# A nanobody against a Polynucleobacter YceI-like protein

The target is a lipid/polyisoprenoid-binding YceI-like domain-containing protein from Polynucleobacter.

Target sequence: MRNNVSFFRKGLVAILAMTLSASLYAVEYSSIDVAKSKITFTTKLMGSKLAGGFGKFSGKVSFNPDEPEKAKASLMIDIASFNAGGEELQEEAKGKDWFSTKLYPNAIFTSDAVKVTGPNSLEIHGSLAIKGKSLPVVIAAKYQTQGKQIIFDASFQLLRLDYGLGAGNWADTSAISNEVPVKVNLVLNQK

The binder is a 125-residue nanobody that starts as: QVQLVESGGGLVQTGGSLRLSCAASGRTSGLKGMGWFRQAPGKEREFVSSINWSGGSTFYANSVKGRFTISRDNAKNTVYLQMNSLKAEDTAVYYCAATLIKLRSGPNEEYYAYWGQGTQVTVSS

Folding the sequences together gives this model.
């Protein structure tokens, strides 16, 4: 009478099954070229024009020009990459009256619907989370293909006070506008 | 939201002294610094001196360093500019300004949210 020791074979199968996971991409343009992409804004500070941007961001995008309404996008913006004016303004922006970056290091955009508004023109509906508050946004976008890349030019108006950006004396809109035009130039590579 | 009122300007001889005052009123709890700018006839407004509210760090234009001293009276929400060894080149309208931004270098005029009406300083020989 001989005992059969089959438990060793079951252990080997379980290990091999866990190593075969694969990522699936269902997109024609999905890879963000961050070096060629920009997130910028303009405002008035004490009546003077101020321009700035965010230098670090990442995301996942799925875009097929033949089915533009099926596009999906999510972006994560590193708020500490904020650049506008000088060091004093950038330090103020990181503080509790503004972004409070120690508590809220990222802004997050997530799309939920895309409408075609004309030739190569879109209206992107989604949510934007800043400083722990998530609000709906509508983003106007146009795109063009250039070889293996596609370029999006998108814009919307950020209402900063709705996110609690600028507390105390900063809530005075004569010091800095409530309305902040945001522009996003996003370059995607073909998958 | 913040009003700034300067006083202490006037006529003084070369080598003389004046003390300017600027009182802040209204919603002053958000102020992070105050300073002085000046404008001579036909010239651009220029930075003179500033002081941070917390910590009391000070900044001076090179042209006034060693002659002018900025100080603050916390109880009165007031900033002072002691001007000694006055020169003809110091003749200008002196403006008080206040900022909501902590200063690190001083002269960025666009950081000042509130401005006074100005006080005339005239230095005669």
């Amino acid at each position: 009478m001989r005992n059969n020791v089959s438990f060793f074979r079951k252990g080997l199968v379980a290990i091999l099954a866990m190593t075969l996971s694969a990522s699936l991409y269902a997109v024609e343009y999905s890879s963000i070229d961050v070096a060629k992409s920009k997130i910028t804004f303009t405002t008035k500070l004490m009546g003077s024009k101020l321009a700035g941007g965010f230098g670090k961001f990442s995301g996942k995008v799925s875009f097929n020009p033949d089915e533009p309404e099926k596009a999906k996008a999510s972006l994560m913006i590193d708020i500490a990459s904020f650049n506008a004016g000088g060091e004093e303004l950038q330090e103020e922006a990181k503080g509790k009256d503004w972004f409070s970056t120690k508590l809220y290091p990222n802004a997050i955009f997530t799309s939920d619907a895309v409408k075609v508004t004309g030739p190569n023109s879109l209206e992107i509906h989604g949510s934007l989370a800043i400083k722990g508050k998530s609000l709906p946004v509508v983003i106007a976008a146009k795109y063009q293909t250039q070889g293996k890349q596609i370029i999006f030019d998108a814009s919307f108006q950020l209402l900063r006070l709705d996110y609690g950006l600028g507390a105390g004396n900063w809530a005075d809109t004569s010091a800095i506008s409530n309305e902040v035009p945001v522009k996003v130039n996003l370059v995607l590579n073909q998958k | 939201q913040v009003q700034l009122v300067e006083s202490g300007g006037g006529l003084v001889q070369t080598g003389g002294s004046l003390r300017l005052s600027c009182a802040a009123s209204g919603r002053t709890s958000g102020l992070k610094g105050m300073g002085w700018f000046r404008q001579a006839p036909g010239k651009e407004r220029e930075f003179v001196s500033s002081i941070n509210w917390s910590g009391g760090s000070t900044f001076y234009a090179n042209s006034v360093k060693g002659r002018f001293t900025i100080s603050r009276d916390n109880a009165k929400n007031t900033v002072y500019l002691q001007m000694n060894s006055l020169k003809a080149e110091d003749t200008a309208v002196y403006y008080c300004a206040a900022t909501l931004i902590k200063l690190r270098s001083g002269p960025n005029e666009e950081y000042y949210a509130y401005w006074g009406q100005g006080t005339q300083v005239t230095v005669s020989s």

The target's site combines acidic and nonpolar surfaces. Following Gly86, a helical stretch presents Glu87, Glu88, Glu91 and Glu92 around Leu89. Asn169 and Trp170 lie in another helical segment, Leu45 and Ser48 in strands, and Met46 and Ala175 in loops.

Numbering is sequential along each chain and follows no antibody scheme. All structures and binding outcomes here come from computation, and none has been measured. Each round makes one or more swaps in the parent, the best binder up to that point.

## Round 1. Leu100Asp/Tyr112Leu

As long as Leu100Asp/Tyr112Leu is included, the binder is predicted to fall far short of the parent. In CDR3, Leu100 rests against target Asn169 and Trp170, while Tyr112 only grazes target Met46. The variant cannot be placed reliably. Burying a carboxylate beside tryptophan is plausibly costly, but neither swap is isolated.

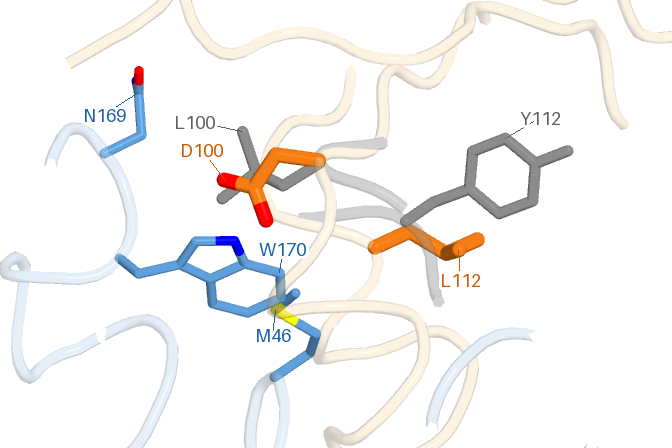
Leu100Asp/Tyr112Leu is overlaid on the parent's pose, with old side chains gray, new ones orange, and target Met46, Asn169 and Trp170 blue. These views use one predicted model apiece and draw its polar contacts as dashes; only those that persist from model to model count as bonds in the text.

## Round 2. Ile101Asn/Ser105Ala

With Ile101Asn/Ser105Ala, the binder is expected to bind far less tightly. In the parent's CDR3, Ile101 nestles against target Glu88, Leu89 and Trp170, and Ser105 hydrogen-bonds to target Glu88. No dependable pose emerges for the variant, which may miss the nonpolar side chain, the hydroxyl or both.

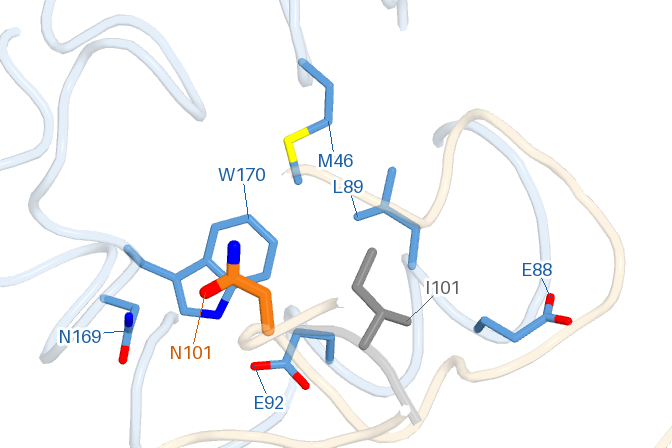
Ile101Asn is overlaid on the parent's pose among target residues including Glu88, Leu89 and Trp170.

## Round 3. Leu100Phe

Should the binder carry Leu100Phe, its predicted affinity falls. Phenylalanine remains nonpolar, but its rigid ring may fit poorly where leucine meets target Asn169 and Trp170. The variant's placement is too uncertain to confirm this.

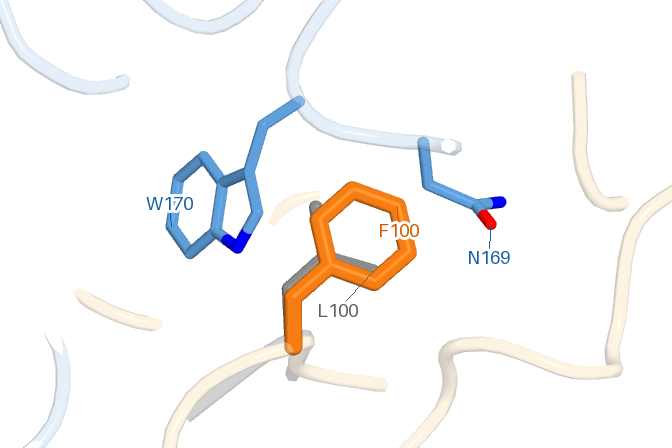
Leu100Phe appears beside target Asn169 and Trp170.

## Round 4. Arg104Ile/Tyr112Asp

Arg104Ile/Tyr112Asp is flagged in the prediction as probably far looser than the parent. Arg104 in CDR3 lies along target Glu87 and Glu88, with a backbone hydrogen bond to Glu88 and a salt bridge to Glu91. The variant finds no convincing pose. Removing a positive charge and adding a negative one could both hurt near this acidic helix.

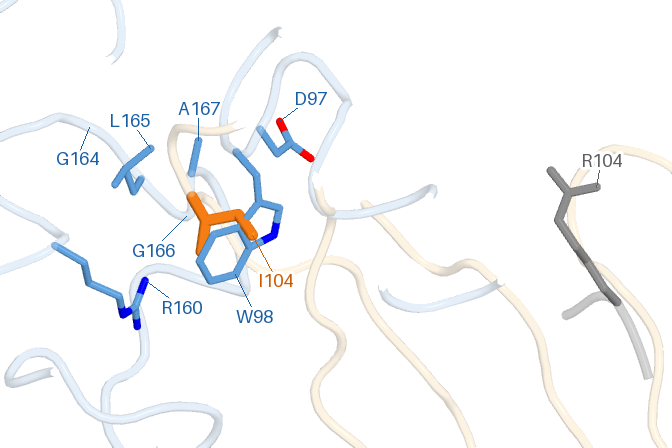
Arg104Ile is overlaid on the parent's pose, with target Asp97, Trp98, Arg160 and Gly164 through Ala167 drawn.

## Round 5. Arg104Tyr

As long as Arg104Tyr is present, the binder is predicted to underperform the parent badly. Its position on the target is unresolved. Tyrosine cannot replace the salt bridge to target Glu91, which suggests that arginine's charge, its flexible reach or both matter.

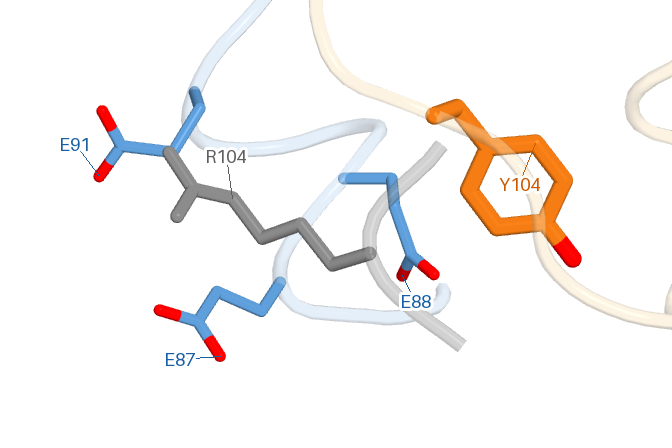
Arg104Tyr is overlaid on the parent's pose beside target Glu87, Glu88 and Glu91.

## Round 6. Gly30Thr

With Gly30Thr, much weaker binding is expected, and the starting design remains the parent. Gly30 in CDR1 makes a backbone hydrogen bond to target Asn169. Branched threonine may crowd that approach or resist a backbone shape open to glycine, though no trustworthy pose is available to check.

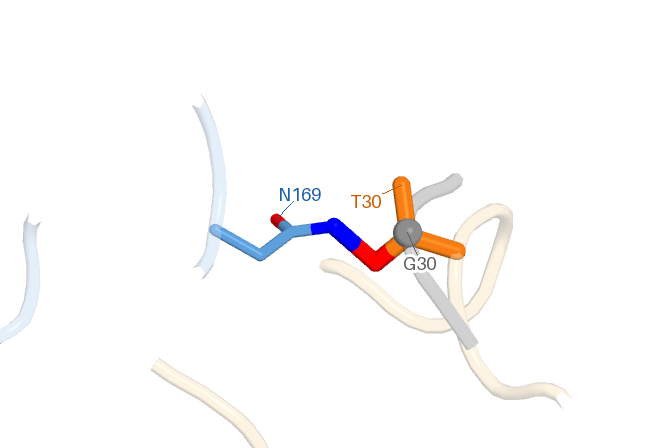
Gly30Thr is shown with target Asn169.

## Round 7. Ile101Leu

Should the binder carry Ile101Leu, its predicted affinity rises, and this variant becomes the parent. Leucine keeps the contacts with target Glu88, Leu89 and Trp170 and also reaches Glu92. Binder Tyr111 gains packing against target Leu45. Moving the branch one carbon farther from the backbone apparently fits the same nonpolar volume more closely to the helix.

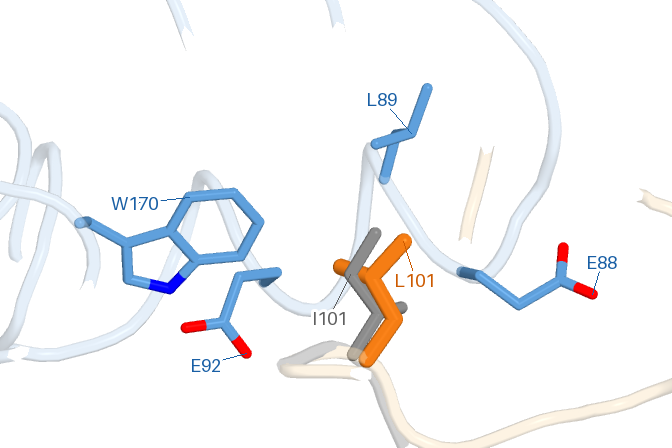
Ile101Leu sits among target Glu88, Leu89, Glu92 and Trp170.

## Round 8. Leu100Pro

The prediction flags Leu100Pro as probably far looser than the parent. Proline retains target Trp170 but trades Asn169 for Met46, and Arg27 in CDR1 also stops packing against target Asn169. New contacts from binder Arg104 to target Glu91 and binder Ser105 to target Glu88 do not compensate. Proline's constrained backbone may seat this version of the loop unfavorably.

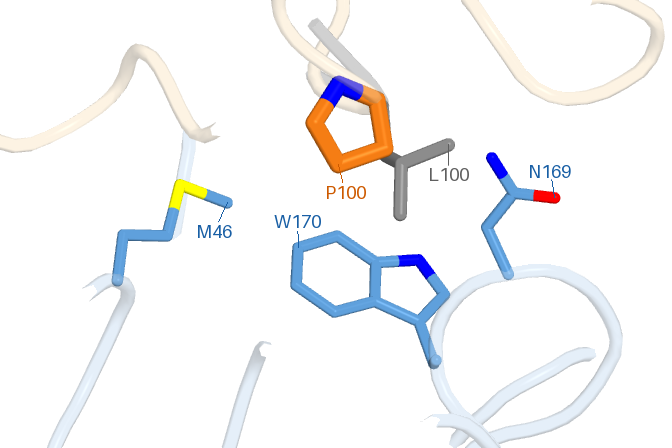
Leu100Pro appears with target Met46, Asn169 and Trp170.

## Round 9. Glu110Tyr

As long as Glu110Tyr is included, the binder is predicted to track the parent closely, and the swap is not kept. Glu110 in CDR3 skims target Leu45, Met46 and Ser48, whereas tyrosine settles against Leu45. Firmer contact at this seemingly peripheral position brings no clear benefit.

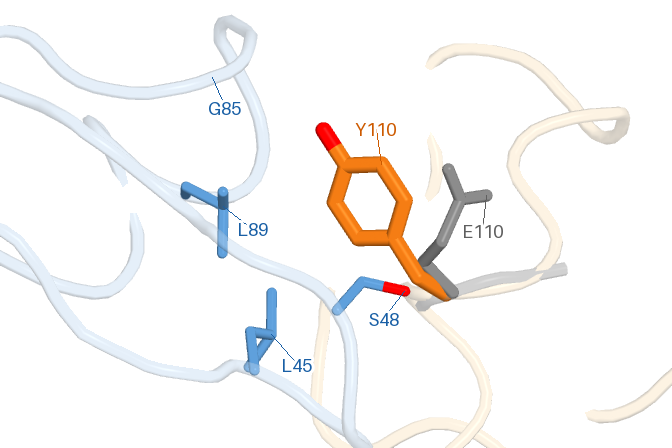
Glu110Tyr is shown with target Leu45, Ser48, Gly85 and Leu89.

## Round 10. Tyr114Thr

With Tyr114Thr, the binder is expected to bind less tightly. Tyr114 in CDR3 hydrogen-bonds to target Asn169, while the shorter threonine makes no lasting contact. Binder Arg27 and Gly30 also lose their hold on that asparagine, although binder Ser105 regains its bond to target Glu88. Tyrosine may help organize the contacts around Asn169.

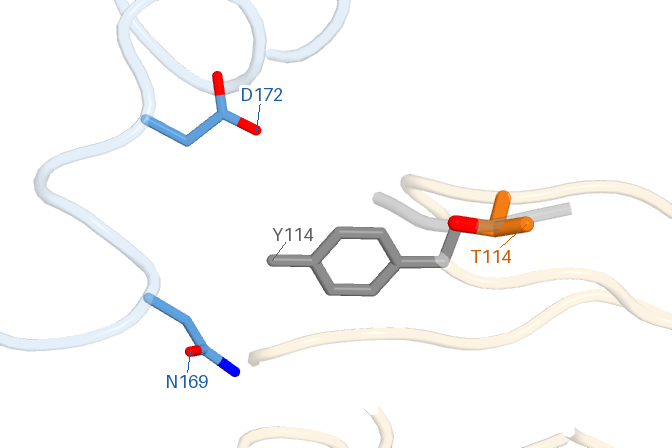
Tyr114Thr appears with target Asn169 and Asp172.

## Round 11. Lys102Asn

Should the binder carry Lys102Asn, its predicted affinity holds steady, and the parent stays. Lys102 in CDR3 merely brushes target Glu88, and asparagine brushes Glu88 and Glu91. A positive charge so loosely engaged seems to add little, even beside an acidic surface.

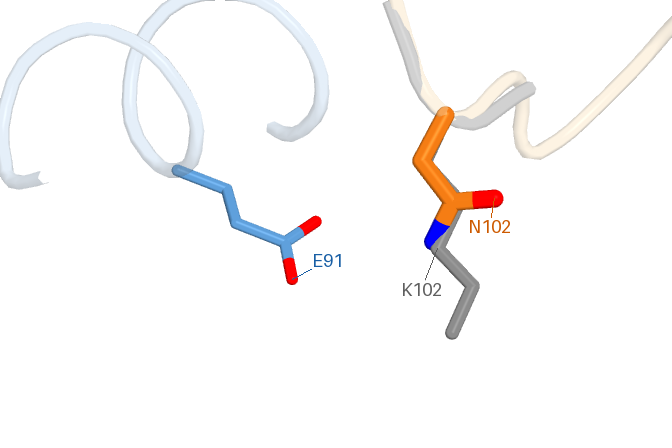
Lys102Asn is shown with target Glu91.

## Round 12. Leu101Ile/Glu110Leu

Leu101Ile/Glu110Leu is flagged in the prediction as probably looser than the parent. Binder Leu110 packs against target Leu45, but Ile101 gives up target Glu92 and binder Tyr111 loses Leu45. The contact gains of round 7 are undone, making the reversion the likelier cause, although Leu110 is not tested alone.

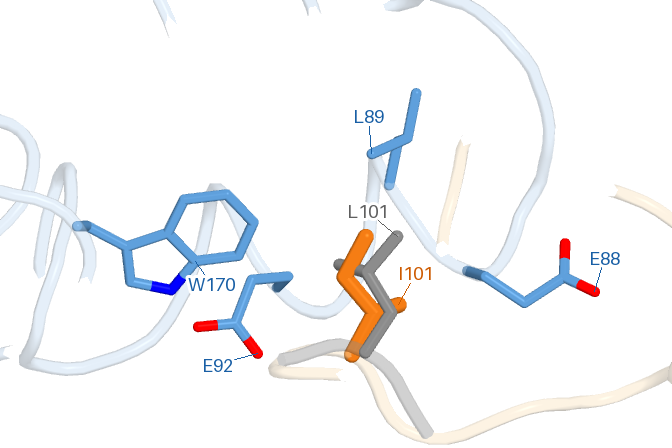
Leu101Ile sits among target Glu88, Leu89, Glu92 and Trp170.

## Round 13. Leu101Arg/Arg104Lys

As long as Leu101Arg/Arg104Lys is included, the binder is predicted to trail the parent by a wide margin. No credible bound arrangement emerges. Arg101 would bring charge against target Leu89 and Trp170, while Lys104 keeps its charge but lacks arginine's broad hydrogen-bonding group. Either swap could be responsible.

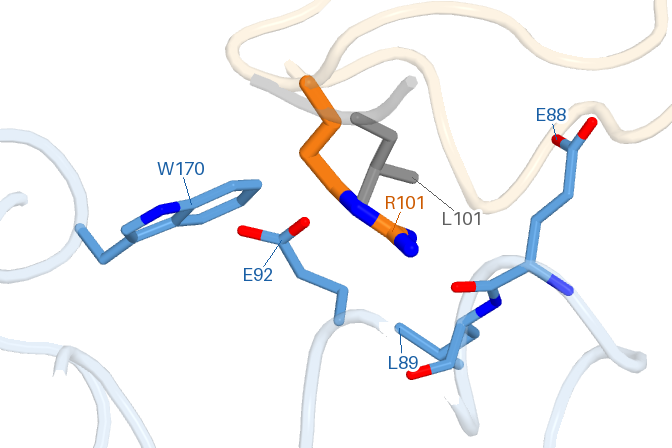
Leu101Arg appears with target Glu88, Leu89, Glu92 and Trp170.

## Round 14. Ser105Gly/Ala113Leu

With Ser105Gly/Ala113Leu, the binder is expected to bind more tightly, and both swaps pass into the parent. Ala113 in CDR3 meets only target Met46, whereas leucine also reaches Trp170 and Ala175, plausibly burying more nonpolar surface. Binder position 105 grazes target Glu88 before and after. The gain comes despite binder Gly30 losing its backbone bond to target Asn169.

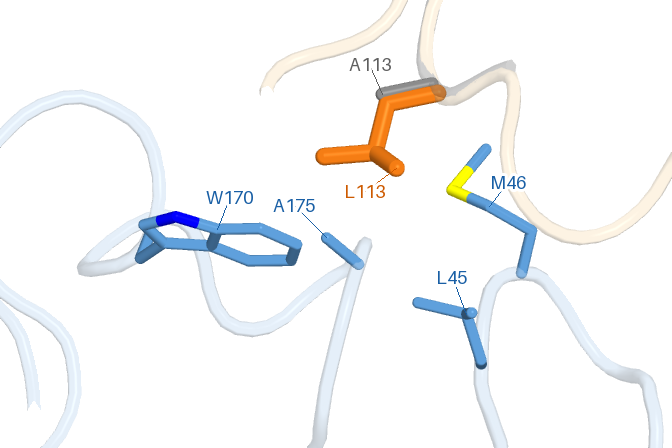
Ala113Leu is shown with target Leu45, Met46, Trp170 and Ala175.

## Round 15. Leu113Ala

Should the binder carry Leu113Ala, its predicted affinity drops. Packing against target Trp170 and Ala175 disappears, while binder Gly30 recovers its bond to target Asn169. Because Gly105 stays in the binder, this reversal isolates a benefit from Leu113. Any contribution from Gly105 remains unknown.

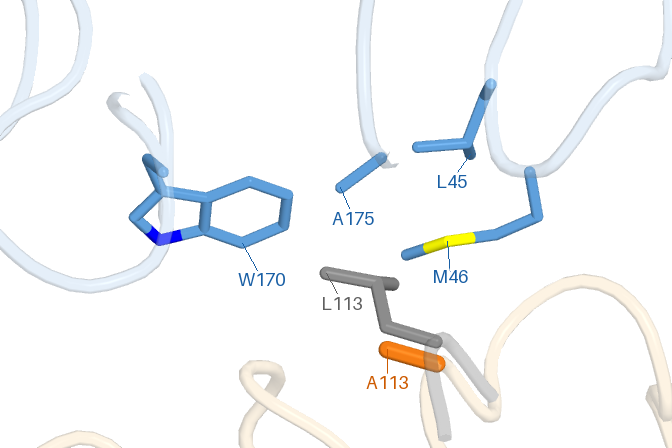
Leu113Ala is shown with target Leu45, Met46, Trp170 and Ala175.

## Round 16. Tyr114Asn

The prediction flags Tyr114Asn as probably looser than the parent. The hydrogen bond to target Asn169 vanishes and no stable contact replaces it. Asparagine, like threonine, can form hydrogen bonds, so the missing property is probably tyrosine's reach or its ring.

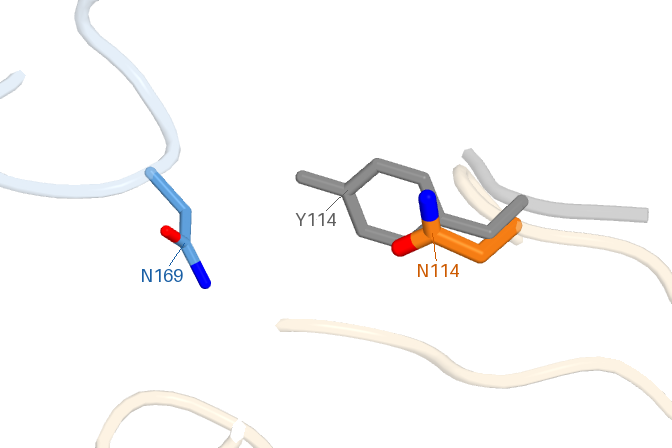
Tyr114Asn appears with target Asn169.

## Round 17. Leu100Pro

As long as Leu100Pro is included, the binder is now predicted to outbind the parent, and the swap is kept. Proline preserves the packing against target Asn169 and Trp170. Binder Glu110 settles onto target Leu45 and Ser48, and binder Tyr114 gains packing against target Asn169 as binder Arg27 loses it.

The same swap is strongly unfavorable in round 8, whose parent lacks only Ser105Gly/Ala113Leu. Perhaps Leu113 fills the space by target Met46 and keeps proline near Asn169, or Gly105 lets the loop absorb proline's rigidity.

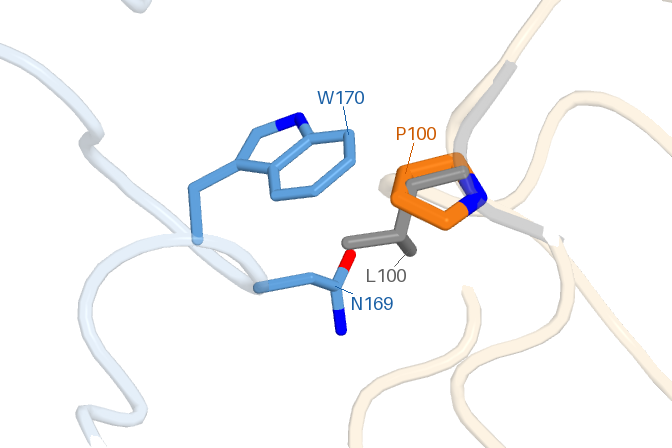
Leu100Pro sits beside target Asn169 and Trp170.

## Round 18. Arg27Tyr/Tyr111Trp

With Arg27Tyr/Tyr111Trp, far weaker binding is expected. Binder Arg27 scarcely meets target Asn169, whereas tyrosine packs against Gly168 and Asn169 and makes a backbone hydrogen bond to the latter. In CDR3, however, Tyr111 lies against target Leu45, Glu88 and Leu89 and hydrogen-bonds to the Gly86 backbone, while tryptophan only grazes Leu89. Binder Glu110 also loses its packing. The bulkier ring is the likelier culprit, though it is not isolated.

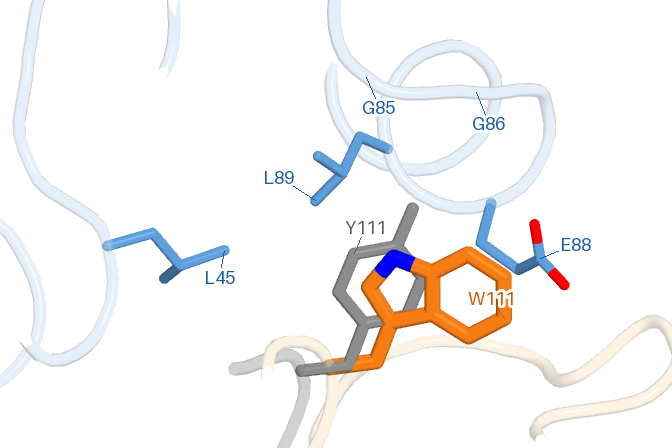
Tyr111Trp appears with target Leu45, Gly85, Gly86, Glu88 and Leu89.

## What the target asks of a binder

The best design overall comes from round 17 and carries Leu100Pro/Ile101Leu/Ser105Gly/Ala113Leu. It is predicted to bind far better than the starting nanobody, with a confidently modelled interface.

Final sequence: QVQLVESGGGLVQTGGSLRLSCAASGRTSGLKGMGWFRQAPGKEREFVSSINWSGGSTFYANSVKGRFTISRDNAKNTVYLQMNSLKAEDTAVYYCAATPLKLRGGPNEEYYLYWGQGTQVTVSS

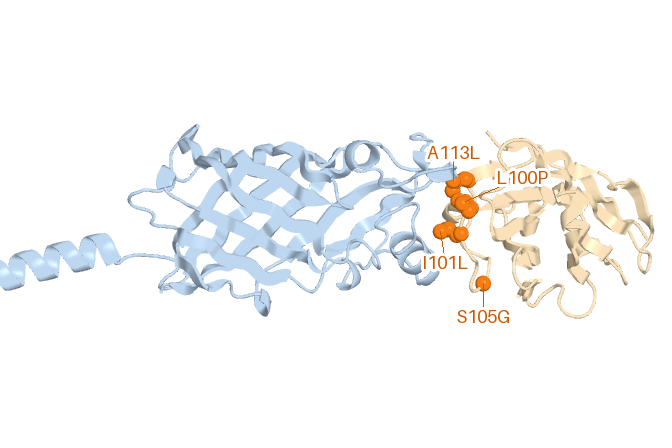
The final complex shows the target in pale blue, the binder in pale orange, and side chains changed from the start as orange spheres.

The predictions favor a CDR3 that fits nonpolar side chains closely around target Trp170. Leucine suits binder position 101, where it also meets the acidic helix, and position 113, where it extends to target Met46 and Ala175. Proline is favored at 100 with Gly105 and Leu113 present, and leucine in their absence.

Around this core, the predictions favor keeping binder Tyr111 against target Leu45, Gly86, Glu88 and Leu89, binder Tyr114 at target Asn169, and binder Arg104 along target Glu88. Binder Lys32 forms a salt bridge with target Glu92, though no swap tests it. Binder positions 102 and 110 tolerate the single swaps tried.

The predictions disfavor short polar residues at 114, aromatic ones at 100 or 104, and threonine in place of Gly30. On the weaker evidence of paired swaps, they also argue against aspartate at 100, polar or charged residues at 101, and tryptophan at 111.